# Mutating an antibody Fv against a TusA family sulfurtransferase

The surface this antibody covered had a helical face and a neighbouring stretch of strand. The helices offered a hydrophobic patch beside a mix of acidic and basic side chains, while the strand offered both side chains and exposed backbone. The target was a sulfurtransferase TusA family protein from Spirochaetales.

Target sequence: MKRIDTSGLSCPEPVIMTKKAVKGLDGGIEVVVDNVASRENVTRFLEATGFTVERIEEGKGWLLKASRS

Starting Fv: VH: QVQLVQSGAEVKKPGSSVKVSCKASGGTYSNPIIGWVRQAPGQGLEWVGSVLILYGVTNYARKFQGRVTITADKSSNIAYMELTSLRFEDTAVYYCARLEPSYSSSYSSFYGYMADVWGQGTTVTVSS VL: QSALTQPPSASGSPGQSVTISCTGTYNDIGKYNFVSWYQQHAGKVPKLMIFEVSKRPSGVPDRFSGSKSGNTASLTVSGLQAEDEADYYCSSSLGGGAYVVFGGGTKLTVL

Computed backbone of the complex, before any changes:
Amino acid sequence: MKRIDTSGLSCPEPVIMTKKAVKGLDGGIEVVVDNVASRENVTRFLEATGFTVERIEEGKGWLLKASRS
Amino acid sequence: QVQLVQSGAEVKKPGSSVKVSCKASGGTYSNPIIGWVRQAPGQGLEWVGSVLILYGVTNYARKFQGRVTITADKSSNIAYMELTSLRFEDTAVYYCARLEPSYSSSYSSFYGYMADVWGQGTTVTVSS
Amino acid sequence: QSALTQPPSASGSPGQSVTISCTGTYNDIGKYNFVSWYQQHAGKVPKLMIFEVSKRPSGVPDRFSGSKSGNTASLTVSGLQAEDEADYYCSSSLGGGAYVVFGGGTKLTVL
């Protein structure tokens, strides 16, 4: 399972990092985000790309688990 | 308040292409997902595909894969839908709509989408 | 092709209640709460009436209500009025917009 951590980054860097990470990816991805703006923006990007995204609270931030069918 | 304004009606011949535009204006939200829905005369609503304007990310219904191209101009907040190799059955009204996620359920770690704002529709007639 | 099944028509007299059903799969309806309903008058654009199974957008009268049981969602129009005569579509989506599905539509006639 591919996993990336966008903690400490601000708009637009978490989405840019996620976009690079999903390029050519066949499987799912997990994205760590540490603020609400990143959570919402990365989630919207992944959902528009065709992933189903589960948002899981993890510490002071979130783990975004994205899967395809 | 958000408005979606579409380009005018088109009359096209079979085998040609059409490109419909949808401009989002009047709102403060800068990252819309624009969906495209068509309706043939006397028929129901049919999903075509979508674009996330900010990033140009698209999804197409399987039926239209290979014939539809949806694009976006981020700077003008315009989405475009182009349908190629037109057939008589492509005669329909083509709507754009803003897709909004629903956040209201505290039980769900998932979002659903709803089309809360619709364009006025663009009539495309395919005739020889 | 529609993946959600609606009756093709429904009718009621003014003041009555009418319920329109929308049946789909567990994944489309039963598992999550992402059912919406749209009203479309003849020659007009669709209008969102219900989202998230049972919620009303601002400006939609409370005589429009929604519910679900198992894999069937329902739209109920109470206190039926002449202006309620329209086509009604259910829809479902799950993330990303990739699989927005519509019902086939129900023509509601006010007698």

All structures and binding outcomes here were predicted by computer, and none was measured. Numbering is sequential along each chain and follows no antibody scheme.

In the starting model, heavy-chain CDR-H2 lay against target V15, R44, F45, A48 and T49. CDR-H3 reached from target E40 and E47 across to the strand at T52 to R55. Each design was made from the best one so far, called the reference, and compared with it.

## Heavy-chain Y113N and light-chain G96E

Predicted binding for heavy-chain Y113N with light-chain G96E was weaker than for the starting Fv. Y113 in CDR-H3 had rested against target E47 and hydrogen-bonded to it, while G96 in CDR-L3 had grazed target E47 and A48. The variant could not be placed reliably. Asparagine may have been too short to reach E47, or the new glutamate may have repelled it, but neither mutation was tested alone.

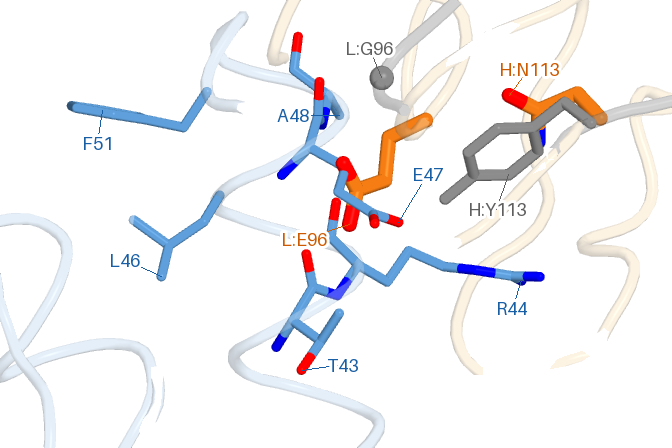
Light-chain G96E and heavy-chain Y113N are overlaid on the earlier pose near target E47 and A48, with old side chains gray, new ones orange and target residues blue. Dashes in these pictures mark polar contacts in a single prediction; only those that persist from model to model count as bonds in the text.

## Heavy-chain Y55L

The model suggested that heavy-chain Y55L hindered recognition of the target. This CDR-H2 tyrosine had covered target V15 and F45, and the leucine variant gave no dependable binding geometry. Leucine is hydrophobic too, so the patch probably favored the reach and flat face of the ring.

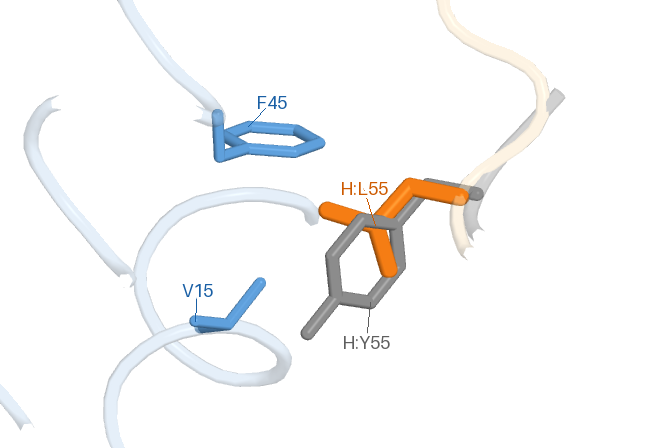
Heavy-chain Y55L is overlaid on the earlier pose beside target V15 and F45.

## Heavy-chain F110L

With the reference as the baseline, heavy-chain F110L lowered predicted affinity. F110 in CDR-H3 had lain across target T52, V53 and E54. Where leucine sat was uncertain, but a smaller, branched side chain would plausibly cover less of that strand.

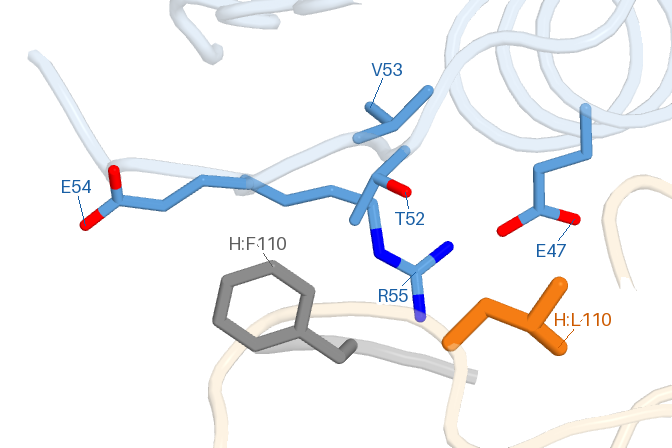
Heavy-chain F110L is shown with target T52, V53 and E54.

## Heavy-chain Y103N

Heavy-chain Y103N was predicted to make the Fv bind about as well as before, and the reference stayed. The CDR-H3 tyrosine had touched and hydrogen-bonded to target E40, whereas asparagine made no lasting contact. Elsewhere, heavy-chain Y111 lost its packing against target T43, and light-chain A98 gained a backbone-to-backbone hydrogen bond with target E47. Either the tyrosine contributed little or the new bond offset its loss.

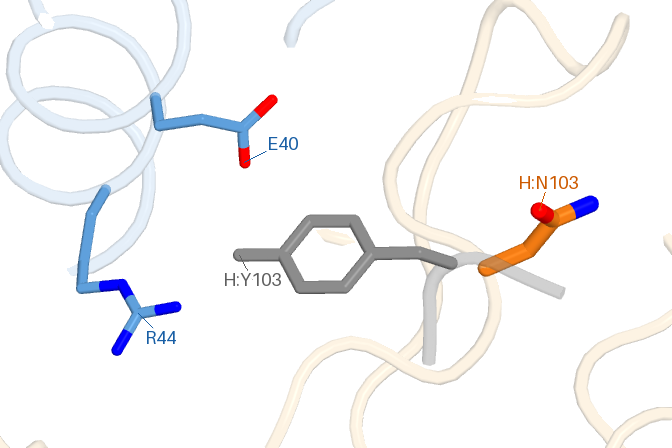
Heavy-chain Y103N is shown near target E40 and R44.

## Heavy-chain L52V

The computed effect of heavy-chain L52V on binding was a reduction. L52 in CDR-H2 had nestled against target R44 and A48, and the variant had no trustworthy pose. Valine is one carbon shorter and may have left a gap against the helix.

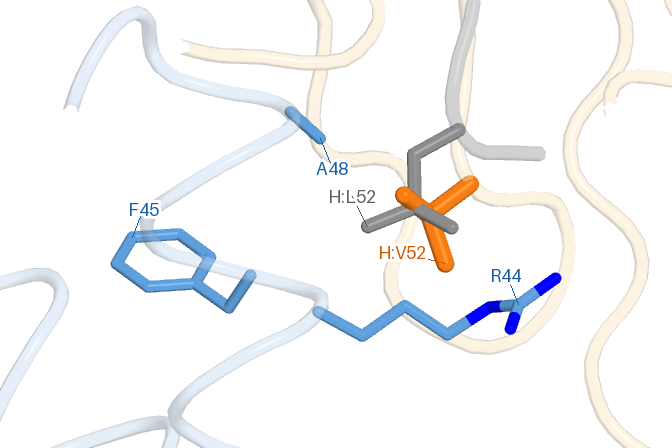
Heavy-chain L52V is shown with target R44, F45 and A48.

## Heavy-chain V57S and Y111R

Modelled binding for heavy-chain V57S with Y111R was stronger than for the reference, and this design became the new reference. Y111 in CDR-H3 had hydrogen-bonded to target E40 and lain against E40, T43, E47 and R55. Arginine kept the packing with T43 and E47 and formed salt bridges to E40 and E47, although it came close to the positive target residues R44 and R55.

In CDR-H2, S57 retained valine's contacts with target F45 and A48 but not T49. Heavy-chain P101 also lost contact with target R44. The salt bridges were the likeliest source of the gain, since arginine's broad charged tip can engage neighbouring carboxylates, but no design separated the two mutations.

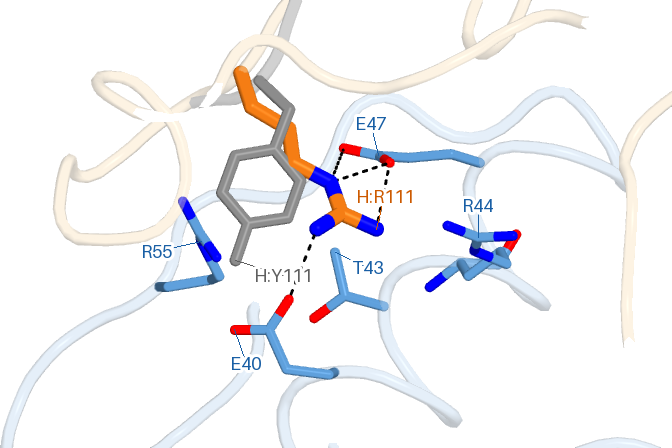
Heavy-chain Y111R is shown among target E40, T43, R44, E47 and R55.

## Heavy-chain Y55P

According to the model, heavy-chain Y55P impaired recognition. In the new reference, Y55 had covered target V15 and F45 and made a backbone hydrogen bond to K19. Proline touched K19 and F45 but lost both that bond and V15. Its compact ring probably could not span the patch, and it may also have constrained the loop.

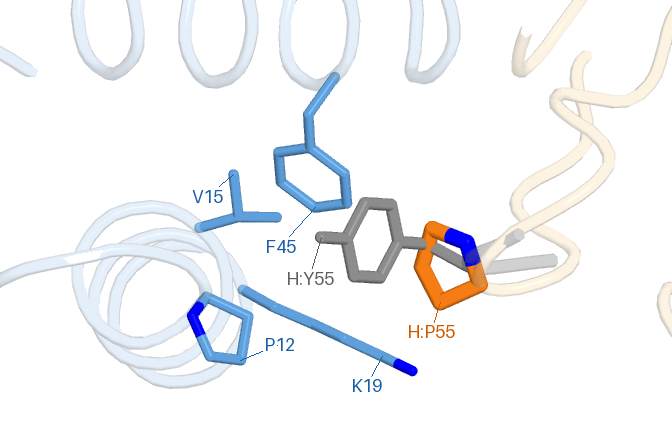
Heavy-chain Y55P is shown with target V15, K19 and F45.

## Light-chain N33D

Relative to the reference, light-chain N33D raised predicted affinity and was carried forward. Neither residue at this CDR-L1 position made a persistent contact with the target, so the contacts did not explain the gain. An effect of the added negative charge on nearby loops was one possibility.

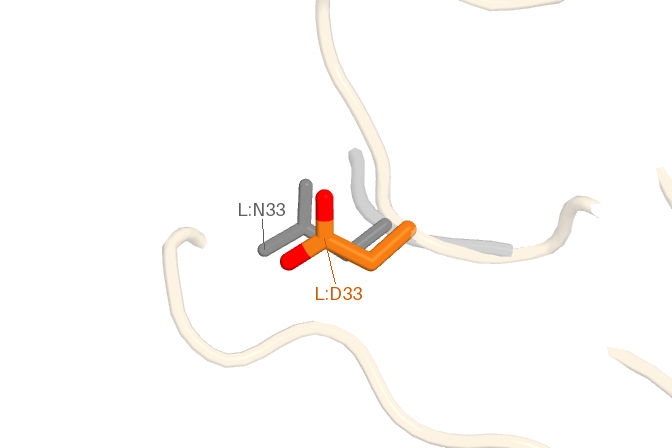
Light-chain N33D is shown with no target residue close enough to draw.

## Heavy-chain Y55H and F110Y

Together, heavy-chain Y55H and F110Y were predicted to make the Fv bind far worse. H55 still met target V15 and F45 but lost the backbone hydrogen bond to K19. Y110 kept the packing along target T52 to E54 and added a hydrogen bond to E54. The smaller, more polar histidine may have suited the hydrophobic patch poorly, though the new hydroxyl at 110 could also have carried a cost.

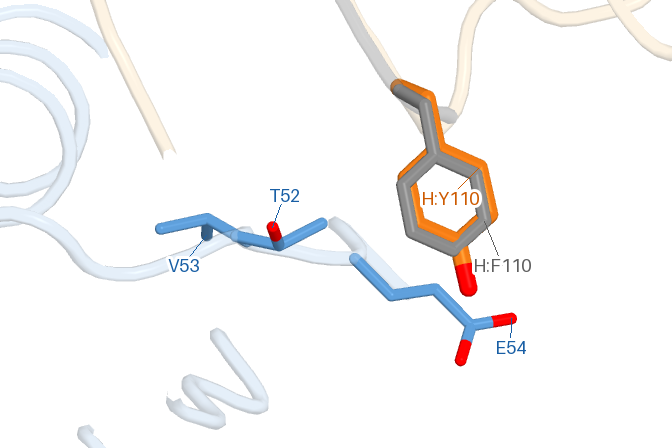
Heavy-chain F110Y is shown against target T52, V53 and E54.

## Heavy-chain Y55V

Judged against the reference, heavy-chain Y55V caused a large reduction in computed binding. Valine reached only target F45, giving up V15 and the bond to K19. As with leucine, hydrophobic character alone seemed unable to replace tyrosine.

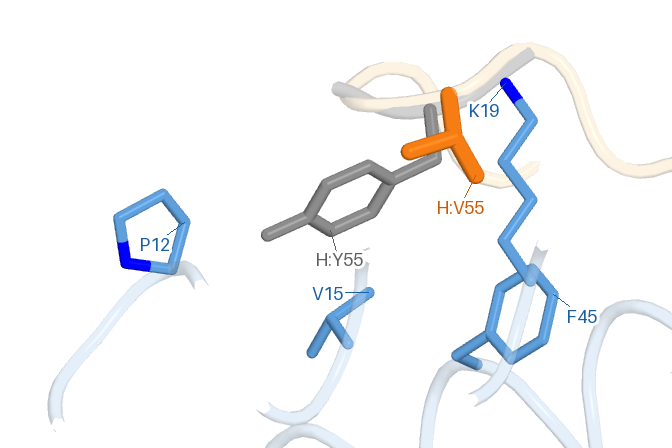
Heavy-chain Y55V is shown near target V15, K19 and F45.

## Heavy-chain S109W

Predicted binding strength for heavy-chain S109W fell far below that of the reference. S109 in CDR-H3 had paired its backbone with that of target R55, and the model could not settle on a placement for the variant. A bulky indole may have been hard to accommodate where the backbones ran so close.

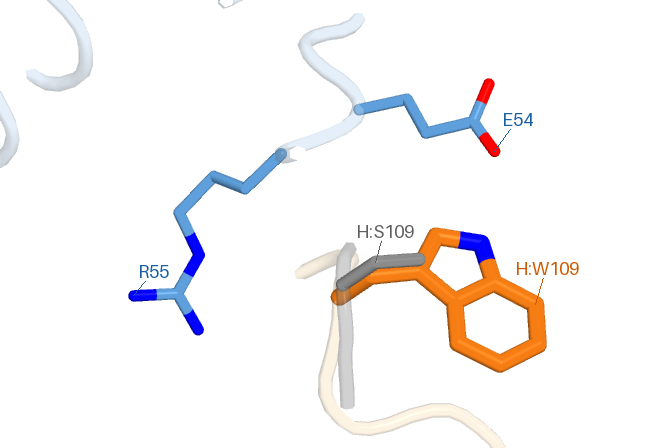
Heavy-chain S109W is shown beside target E54 and R55.

## Heavy-chain N31T and light-chain A98V

The model indicated that heavy-chain N31T with light-chain A98V greatly hindered recognition. Position 31 in CDR-H1 only brushed target R44, before and after. In CDR-L3, A98 had made a backbone-to-backbone hydrogen bond with target E47, which dwindled to a glancing contact with valine. Heavy-chain Y103 gained packing against target R55. Valine's branching may have displaced the light-chain loop, but a contribution from N31T could not be excluded.

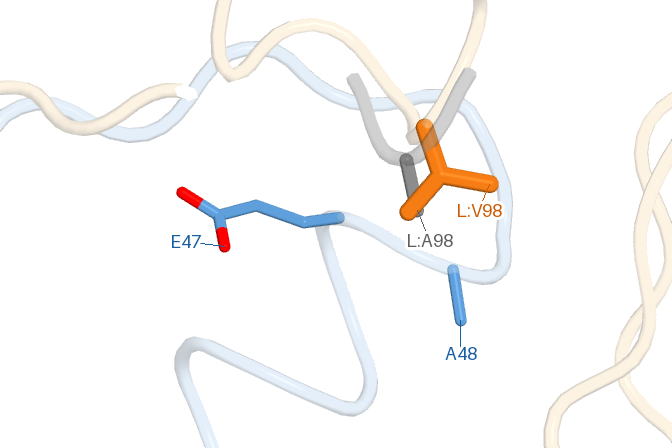
Light-chain A98V is shown with target E47 and A48.

## Heavy-chain Y55P in a different background

Repeated on the reference that now carried light-chain N33D, heavy-chain Y55P sharply lowered predicted affinity. Proline again touched target K19 and F45 while losing V15 and the backbone hydrogen bond. Heavy-chain R111 was no longer close to target R44, but any relief of repulsion was apparently too small to compensate.

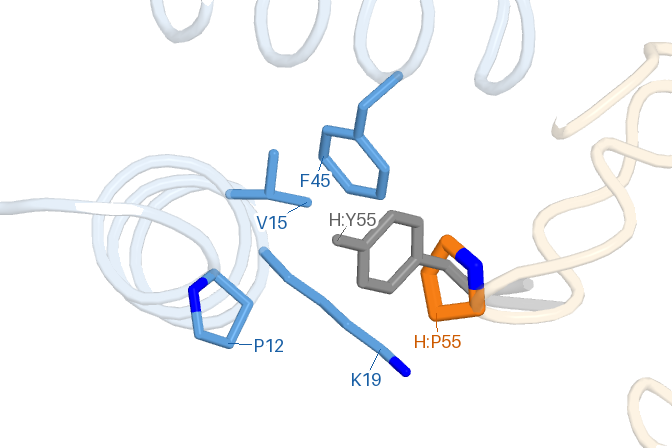
Heavy-chain Y55P is shown with target P12, V15, K19 and F45.

## Light-chain Y99R

Light-chain Y99R made the Fv bind better in the prediction, and it joined the reference. Neither tyrosine nor arginine at this CDR-L3 position held a consistent target contact, so the cause was unclear. The mutation might have influenced adjacent light-chain A98, whose backbone bonded to target E47.

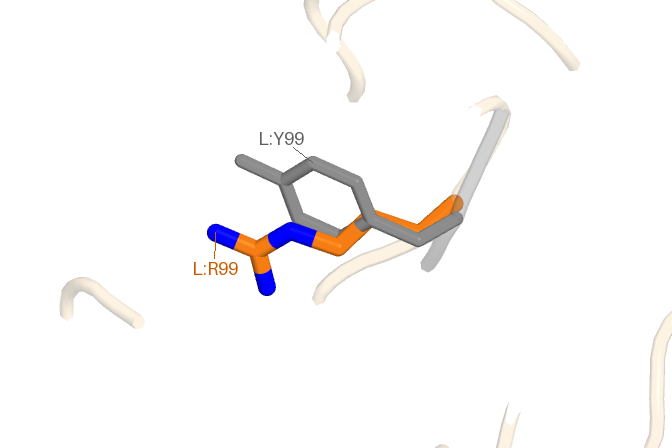
Light-chain Y99R is shown with no target residue within drawing range.

## Heavy-chain S57T and F110E

The joint effect of heavy-chain S57T and F110E was a large drop in modelled binding. S57 had touched only target A48 in this reference, and threonine extended that to F45 and T49. E110, however, lost target T52 and V53 and touched only E54. Replacing a ring with a carboxylate beside an acidic residue was the more plausible cause, although the mutations were not tested separately.

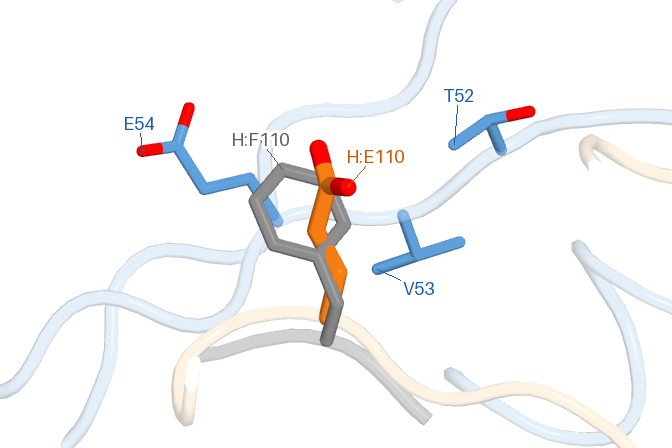
Heavy-chain F110E is shown along target T52, V53 and E54.

## Heavy-chain L52F

Computed binding for heavy-chain L52F was far weaker than for the reference. Leucine and phenylalanine both contacted target R44, F45 and A48, so the contacts alone gave no explanation. Considered alongside L52V, the result suggested a space fitted to leucine's size and shape.

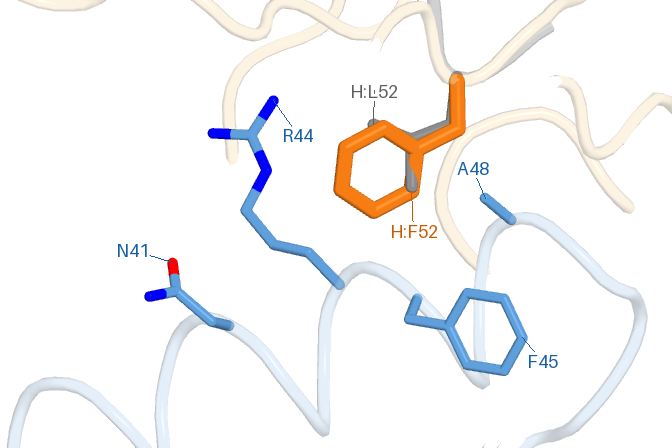
Heavy-chain L52F is shown near target N41, R44, F45 and A48.

## Heavy-chain S109Y

The model suggested that heavy-chain S109Y severely hindered recognition. Tyrosine kept the backbone pairing with target R55 and added packing against it, while heavy-chain N31 gained a backbone hydrogen bond to target R44. Those contacts did not account for the loss. Since tryptophan had also fared badly here, the loop probably needed a small residue to hold its preferred shape.

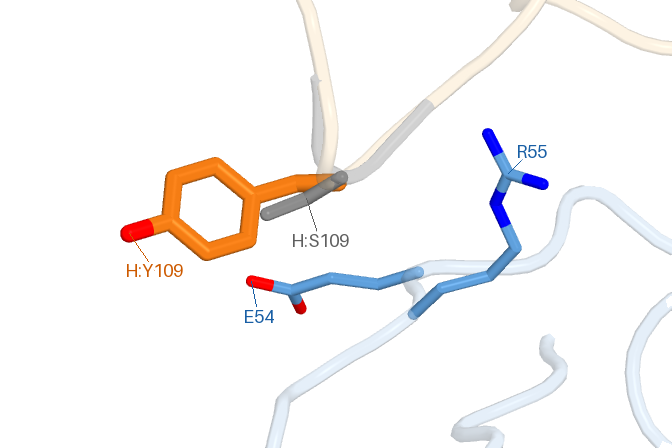
Heavy-chain S109Y is shown next to target E54 and R55.

## The resulting Fv

The best design carried heavy-chain V57S and Y111R with light-chain N33D and Y99R. Its predicted binding was far better than that of the starting Fv, and its interface was modelled with moderate confidence.

Final Fv: VH: QVQLVQSGAEVKKPGSSVKVSCKASGGTYSNPIIGWVRQAPGQGLEWVGSVLILYGSTNYARKFQGRVTITADKSSNIAYMELTSLRFEDTAVYYCARLEPSYSSSYSSFRGYMADVWGQGTTVTVSS VL: QSALTQPPSASGSPGQSVTISCTGTYNDIGKYDFVSWYQQHAGKVPKLMIFEVSKRPSGVPDRFSGSKSGNTASLTVSGLQAEDEADYYCSSSLGGGARVVFGGGTKLTVL

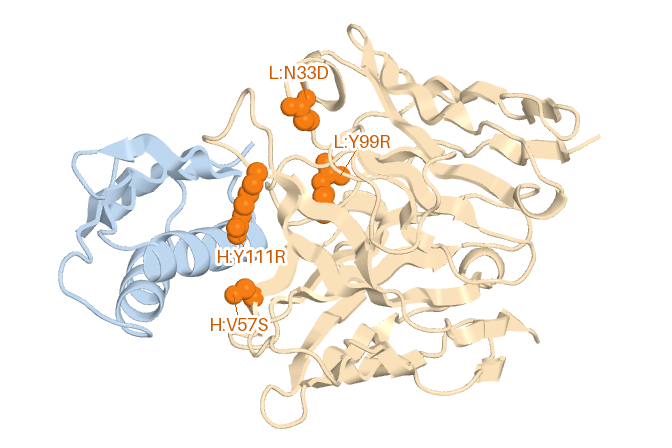
The whole complex is shown with the target pale blue, the Fv pale orange and the side chains that differ from the start as orange spheres.

## What the predictions favored

On the helical face, the predictions favored tyrosine at heavy-chain 55, spanning target V15 and F45, and leucine at heavy-chain 52, against target R44, F45 and A48. They also favored arginine at heavy-chain 111, bridging target E40 and E47, although it was only tested together with serine at heavy-chain 57. Target E47 was further held by heavy-chain Y113 and the backbone of light-chain G97 and A98.

Along the strand, the preference was for phenylalanine at heavy-chain 110, over target T52 to E54, and a small residue at heavy-chain 109, pairing with the backbone of target R55. Light-chain D33 and R99 were favored without any stable contact of their own.

The predictions argued against smaller side chains at heavy-chain 55 or 110, either shrinking or enlarging heavy-chain 52, and bulky aromatics at heavy-chain 109. Paired mutations gave more tentative warnings against an acid at heavy-chain 110 and against disturbing the hydrogen bonds around target E47. Extra contacts alone were a poor guide, since several designs gained them and still lost predicted affinity.